A phenylalanine sits on one helix of this exodeoxyribonuclease from an unclassified Caudoviricetes phage, with greasy side chains and charged ones for neighbors. The patch around its ring is the site for a 64-residue minibinder, followed here through a ranked series of mutants. All structures and effects below come from computer predictions of the interface, and none is measured.

The target sequence is: MNHIMLDFETLDTKPSAVVMSVGIVAFDPLANDTIETLRNDPHRKLYLNLQFDDQIKNGRTISEDTIRWWFEDKLAESRSKLKSTDLVSTPLALTLIDNFILKHDIRYSWGNGSDFDNAIYDDLHRTFNRLNRIKYKNKRCARTIFGMTKKKYNPKDYNILEHDAIEDCYFQILRLQDMFRNHLTGIDFS

The starting binder is: MRRRRFLKLLLHFAQVLGWDLAKEVDRLWVAGREEEAKRIFRKYGAVERFAEEAEDFDAPDDRR

Co-folded model of the target and the binder:
């Protein structure tokens, strides 16, 4: 299990965005997980709520359009999880992620969009003068895989809370595994 | 600008006290009811930061 899925919930759409929460889940793209196997394994995941102040002080960005989107009624349940009494500083979050990467011998990082999660993760390291341990050639885009067929997935069929960092990771993993099992077969990750 | 400073406080307020209260505070501010918005910050100012920053909204903010 040397792949991770990354998901960031953010206050902007640029790589410089303030990150509110981080979801990271270790997975095997060729396995056959269920929502229960993902939710019930605390050792495969990292789910962090981040302080905003250290990011803003270091020049990370917020967007009024993004903030207003978070206020929409349809986001009420997911934004309720962004309230946290156990906020993590951004440097500590990056250290916890580094420890997770080392513990699981992670080689590959996936995000849903080539311009988003992996780009934000890189820029977050730049902001705090840290080295991203994932090599640039090992960054993957799940949206690219999903775009290779007309197969569609409904998060409600998987009981996913949309726009929640860890829940979005589960959904991306379940979709990737179904794609490689049933729609884009014969892939060799060795 | 005053709006950028307000948004920074609003986001911290949302994270600590909840997004539904933050939404109401933002609604009042956008509608020009800024003293009502400040009063909500002060009402929940058991975290003294909110009370102090609410009084600084009118300070010049010409840096970004």
């Amino acid at each position: 299990m040397n792949h991770i899925m990354l998901d960031f919930e953010t206050l902007d759409t640029k790589p410089s965005a303030v990150v509110m929460s981080v979801g990271i889940v270790a997975f095997d793209p060729l396995a056959n997980d269920t929502i229960e196997t993902l939710r019930n394994d605390p050792h495969r995941k990292l789910y962090l709520n981040l302080q905003f102040d250290d990011q803003i002080k270091n020049g990370r960005t917020i967007s009024e359009d993004t903030i207003r989107w978070w206020f929409e009624d349809k986001l009420a349940e997911s934004r309720s999880k962004l309230k946290s009494t156990d906020l993590v500083s951004t440097p500590l979050a990056l250290t916890l992620i580094d420890n997770f990467i080392l513990k699981h011998d992670i080689r590959y990082s996936w995000g849903n969009g080539s311009d988003f999660d992996n780009a934000i993760y890189d820029d977050l390291h730049r902001t705090f003068n840290r080295l991203n341990r994932i090599k640039y050639k090992n960054k993957r885009c799940a949206r690219t895989i999903f775009g290779m067929t007309k197969k569609k997935y409904n998060p409600k069929d998987y009981n996913i809370l949309e726009h929640d960092a860890i829940e979005d990771c589960y959904f991306q993993i379940l979709r990737l595994q179904d794609m490689f099992r049933n729609h884009l077969t014969g892939i060799d990750f060795s | 600008m005053r709006r950028r400073r307000f948004l920074k406080l609003l986001l911290h307020f949302a994270q600590v006290l909840g997004w539904d209260l933050a939404k109401e505070v933002d609604r009042l501010w956008v509608a020009g009811r800024e003293e009502e918005a400040k009063r909500i910050f002060r009402k929940y100012g058991a975290v003294e930061r909110f009370a102090e920053e609410a009084e600084d909204f009118d300070a010049p903010d010409d840096r970004r």

The ring belongs to the target's Phe71, and the binder's first two helices lie against it and the surrounding surface. Each mutant is made from, and compared with, the best design so far, called the incumbent. Substitutions are always in the binder.

L11A shortens a leucine in the first helix that rests against the target's own Leu11, Phe52, Ile62 and Ile67. The substitution is predicted to be helpful, and this mutant becomes the incumbent. Alanine only grazes those residues, but binder Leu10, His12 and Asp26 now pack against target Ile67, Asp53 and Arg68, respectively. The smaller side chain may let its neighbors settle closer.

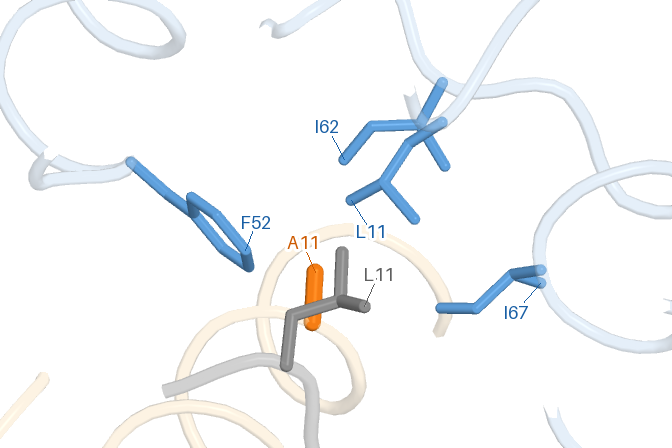
L11A beside target Leu11, Phe52, Ile62 and Ile67, with the old side chain in gray, the new one in orange and target residues in blue. Only one of the repeated predictions is pictured each time, with dashes for its possible hydrogen bonds; the text follows the consensus of the predictions, so the two can differ.

L17I swaps one hydrophobic shape for another at a first-helix position with no lasting target contact. It is predicted to be harmless, and the incumbent stays. Isoleucine makes no steady contact either, so the interface probably feels little difference.

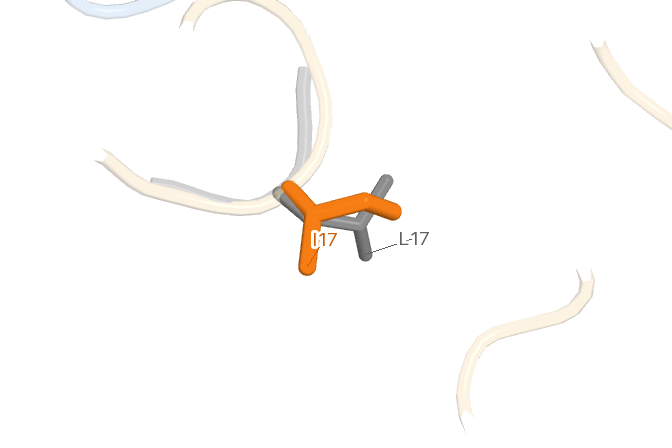
L17I, with no target residue near enough to show.

D20E lengthens an aspartate in the second helix that forms a salt bridge with the target's Arg79. The predicted effect is neutral, and aspartate remains. Glutamate makes the same bridge, which suggests there is room for one more carbon.

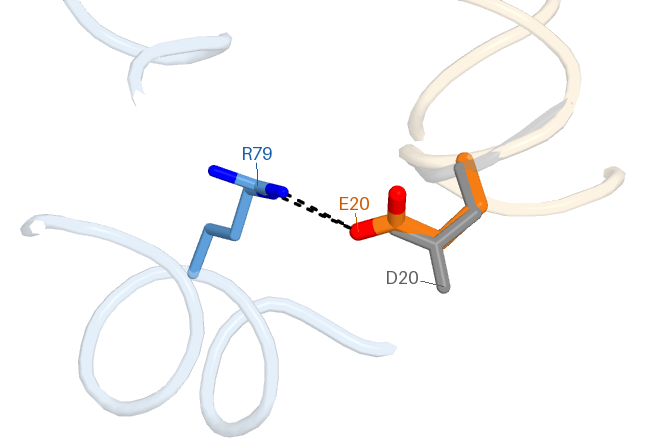
D20E next to the target's Arg79.

Q15L replaces a first-helix glutamine that hydrogen bonds to the target backbone at Leu50 and Phe52 while lying against Gln51, Phe52 and Leu87. This substitution is predicted to be harmful. Leucine touches target Phe52 and Leu82, but its side chain cannot form hydrogen bonds, and greasy contact apparently does not make up for them.

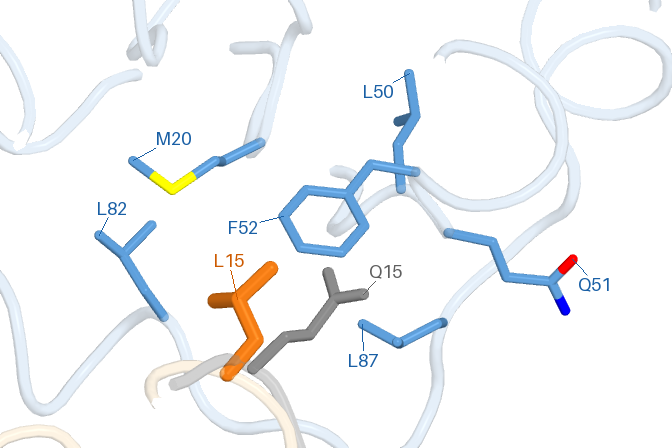
Q15L among target Met20, Leu50, Gln51, Phe52, Leu82 and Leu87.

L10Y puts an aromatic ring in place of the first-helix leucine that leans on target Ile67 and Phe71. The predicted effect is strongly negative. The binder can no longer be placed reliably, so there are no new contacts to inspect. Tyrosine may be too long, or too polar at its tip, for this hydrophobic spot.

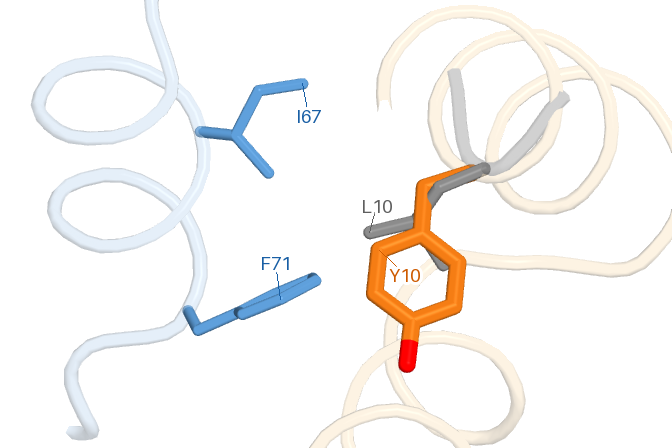
L10Y with the target's Ile67 and Phe71.

K23M takes the charge off a second-helix lysine. That lysine lies on target Phe71, hydrogen bonds to its backbone and pairs with Asp73, but also sits near the positive Arg79. The substitution is predicted to be harmless and is not kept. Methionine packs against Phe71 and Arg79, while binder Asp20 loses its salt bridge and Ala22 its contact with Phe71. New packing and less repulsion may roughly offset the losses.

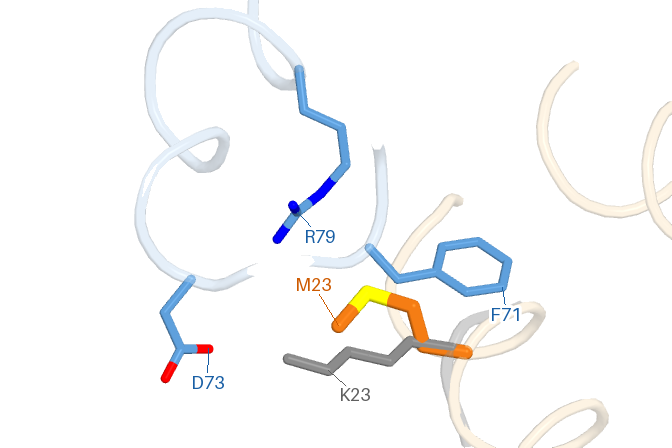
K23M near target Phe71, Asp73 and Arg79.

V16S, W19F and A22W arrive in one mutant. In the first helix, Val16 only brushes target Ser84. In the second, Trp19 nestles among target Met20, Trp70, Phe71, Arg79 and Leu82, and Ala22 sits against Phe71. Together the substitutions are predicted to be very harmful, leaving no trustworthy bound structure. Shrinking the tryptophan could leave a hollow and enlarging the alanine could cause a clash, but the blame cannot be assigned from this mutant.

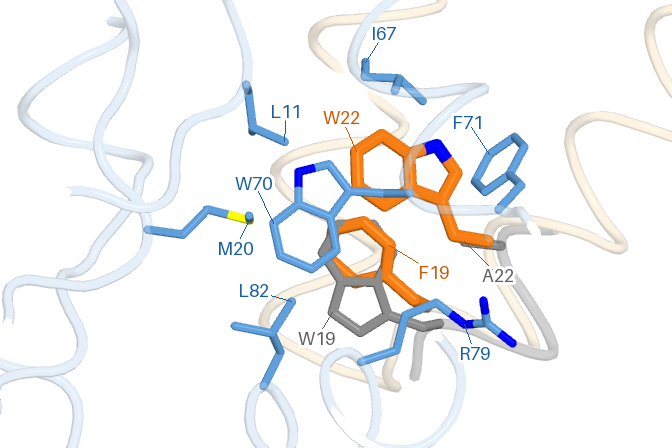
W19F and A22W amid target residues including Met20, Trp70, Phe71, Arg79 and Leu82.

L7Y enlarges a first-helix leucine that, in the incumbent, touches the target's Glu64. Its predicted effect is negative. Tyrosine reaches Glu64, Ile67 and Arg68 and hydrogen bonds to the arginine, yet binder Lys8 comes away from target Ile56. Making room for the ring may shift the helix, at a cost greater than the new contacts repay.

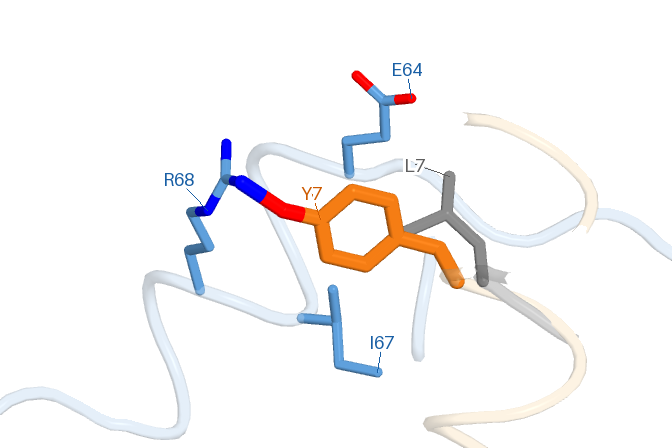
L7Y alongside target Glu64, Ile67 and Arg68.

D26Y replaces a second-helix aspartate that forms a salt bridge with target Arg68 and rests on both it and Phe71. The mutant is predicted to be harmless, with no gain to carry forward. Tyrosine keeps both packing partners, adds target Glu64, and hydrogen bonds to Glu64 and Arg68. Those gains plausibly balance the loss of the bridge and of binder Leu10's contact with target Ile67.

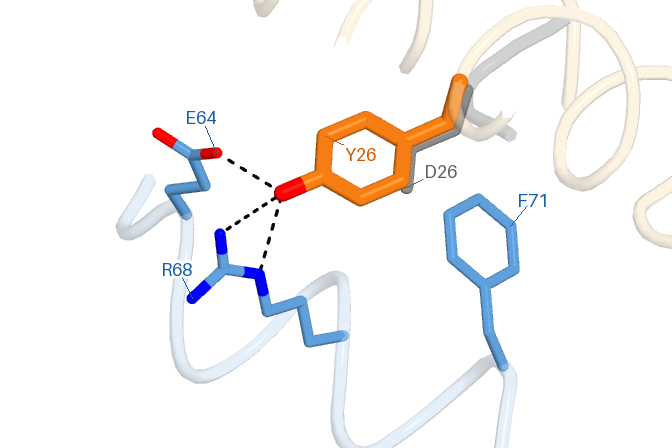
D26Y with target Glu64, Arg68 and Phe71.

Q15V puts a short, branched residue in place of the glutamine bonded to the backbone of target Leu50 and Phe52. The predicted effect is negative. Valine only skims the surrounding residues and makes neither bond. Binder His12 gains contact with target Phe52, and Val16 a backbone hydrogen bond to target Ser84, but these seem a poor exchange, and binder Leu10 also slips off Ile67.

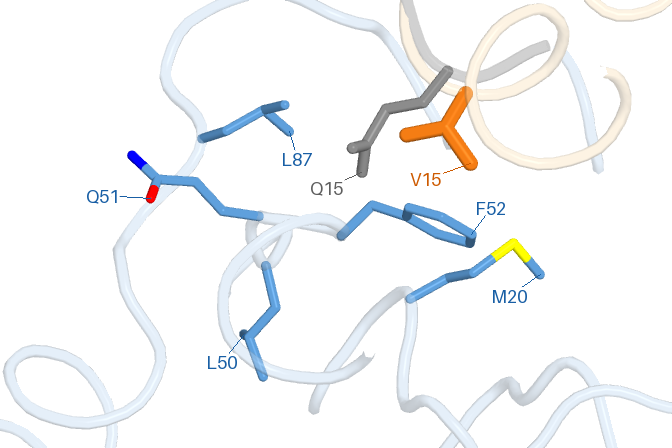
Q15V among target Met20, Leu50, Gln51, Phe52 and Leu87.

Q15F, D20W and E53L turn three polar residues hydrophobic. Gln15 holds the target backbone, Asp20 pairs with target Arg79, and the binder's Glu53, in a loop, lies near the like-charged target Asp53. The combined predicted effect is strongly negative, and no dependable binding geometry emerges. Any relief from repulsion is presumably outweighed by lost hydrogen bonds or added bulk, though the three effects cannot be separated.

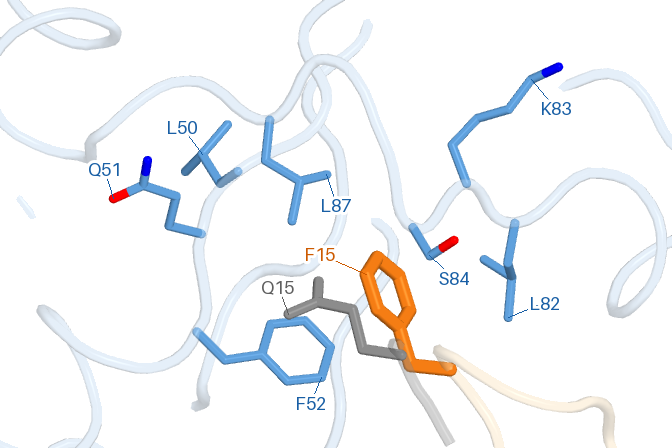
Q15F with target residues including Leu50, Gln51, Phe52, Leu82 and Leu87.

D20Y changes only the aspartate that pairs with target Arg79. It is predicted to be very harmful, and the binder's position becomes uncertain. The missing salt bridge is an unlikely full explanation, since K23M loses it without penalty. With glutamate tolerated here, the bulky ring is the likelier problem.

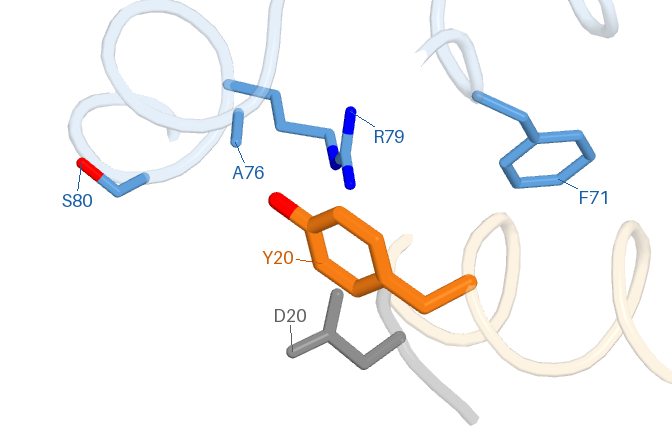
D20Y laid onto the incumbent's pose, with target Phe71, Ala76, Arg79 and Ser80.

A22I adds bulk to the second-helix alanine that sits against target Phe71. The predicted effect is strongly negative, with no convincing placement of the binder. Alanine's lone methyl group probably lets the helix approach the ring closely, where a branched side chain would hold it off.

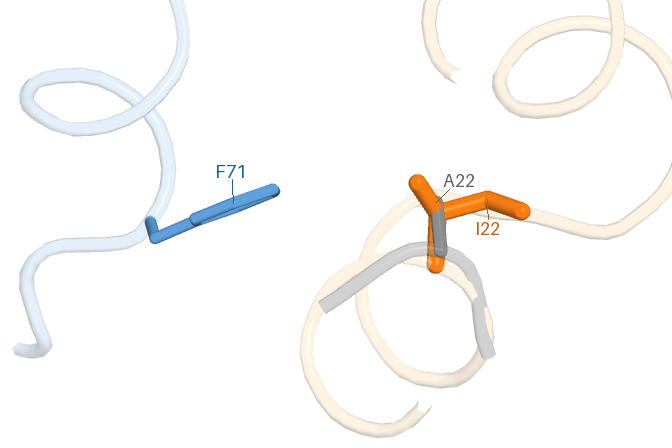
A22I facing the target's Phe71.

K43R exchanges one positive residue for another in the third helix, where the lysine has no steady partner on the target. The substitution is predicted to be harmful. Arginine has no partner either. Contacts shift elsewhere, with binder Leu7 taking over target Ile67 from Leu10, for example, but they do not clearly explain the result.

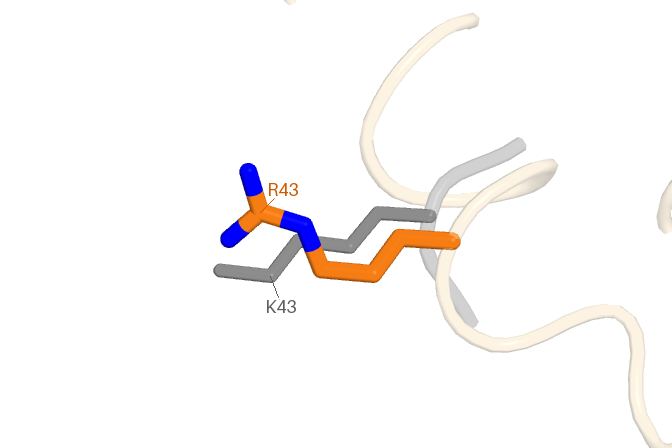
K43R, with no target residue within drawing range.

R5Y replaces a first-helix arginine that likewise makes no lasting target contact. Here the predicted effect is positive, and R5Y joins L11A in the incumbent. Tyrosine does not engage the target, but binder His12 gains a hydrogen bond and Arg49 a salt bridge, both to target Asp53. Binder Glu53 is no longer close to that aspartate, and Asp20 loses its bridge to target Arg79. The benefit looks indirect, perhaps through a repositioning of the binder's loop.

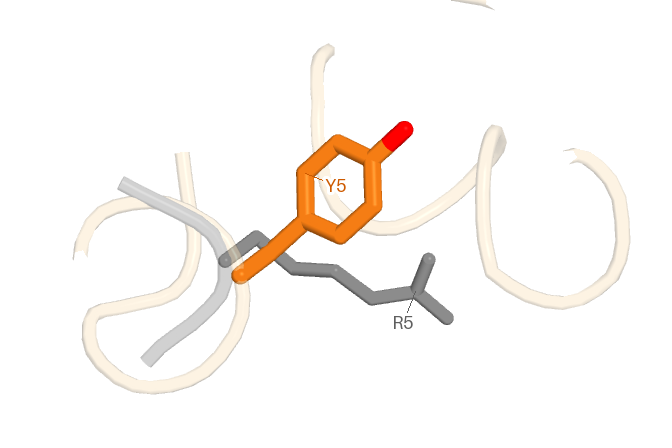
R5Y, with no target residue close enough to appear.

V30E brings a negative charge to a second-helix position where valine just reaches target Arg68. It is predicted to be harmless, leaving the incumbent in place. Glutamate lies against Arg68 and forms a salt bridge with it, but also approaches the target's Glu64, so attraction and repulsion may cancel.

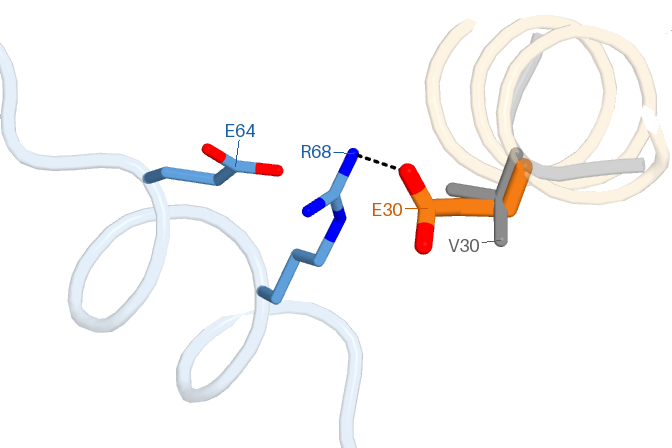
V30E near the target's Glu64 and Arg68.

F13L, L17I and V30E are made together. Phe13 and Leu17, in the first helix, have no steady target contacts, and Val30 grazes target Arg68. The trio is predicted to be helpful, and all three enter the incumbent. Leu13 and Ile17 stay off the target, while Glu30 pairs with Arg68, this time without the close approach to Glu64. Binder Arg63 now bridges to Glu64, although it and Arg3 also come near the positive Arg68. L17I and V30E were each neutral alone, which points to F13L or to a joint effect, but no mutant isolates F13L.

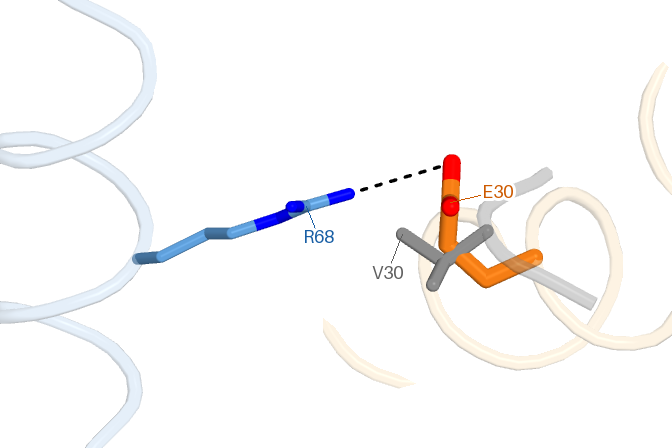
V30E in the triple mutant, beside the target's Arg68.

Q15R offers a longer, charged hydrogen-bond donor in place of the glutamine that grips the backbone of target Leu50 and Phe52. The predicted effect is negative. Arginine keeps the Leu50 bond and adds others to the backbone of target Leu82 and Lys83, but gives up the Phe52 bond and the contact with Gln51. Binder Leu7 and His12 also lose packing against target Ile62 and Asp53. Glutamine's particular reach and geometry seem to matter more than hydrogen bonding in general.

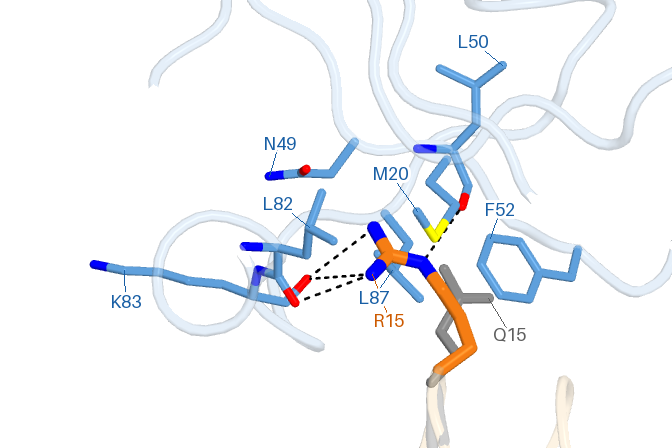
Q15R among target residues including Leu50, Phe52, Leu82, Lys83 and Leu87.

The best design carries R5Y, L11A, F13L, L17I and V30E. It ranks far above the start, and its interface is predicted with confidence.

Its sequence is: MRRRYFLKLLAHLAQVIGWDLAKEVDRLWEAGREEEAKRIFRKYGAVERFAEEAEDFDAPDDRR

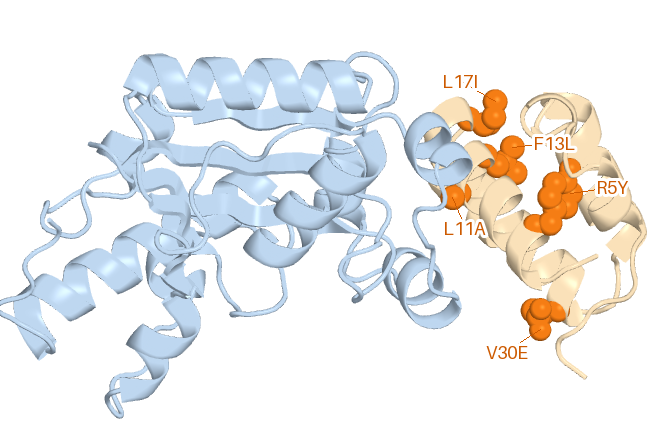
The whole final complex, with the target in pale blue, the binder in pale orange and side chains that differ from the start as orange spheres.

The predictions favor a binder that closes snugly around the target's Phe71, using Leu10 from the first helix and Trp19, Ala22, Lys23 and Asp26 from the second. Position 22 does far better as alanine than as isoleucine, and nearby position 11 also prefers alanine. Trp19 spans the hydrophobic surface from target Phe52 to Trp70 and Leu82, though it is never varied alone. At position 15, glutamine, bonded to the backbone of target Leu50 and Phe52, beats every replacement tried.

Around that core, the favored design matches the target's charges: Asp26 and Glu30 face target Arg68, Arg3 and Arg63 face Glu64, Lys23 faces Asp73, and His12 and Arg49 face Asp53. Parts of this rim are forgiving, since methionine at 23 and tyrosine at 26 trade salt bridges for other contacts at no predicted cost. Positions off the interface, such as 5 and 43, can matter in either direction. What the predictions most consistently disfavor is losing Gln15 or adding bulk where the fit appears close, as with tyrosine at 7, 10 or 20 and isoleucine at 22.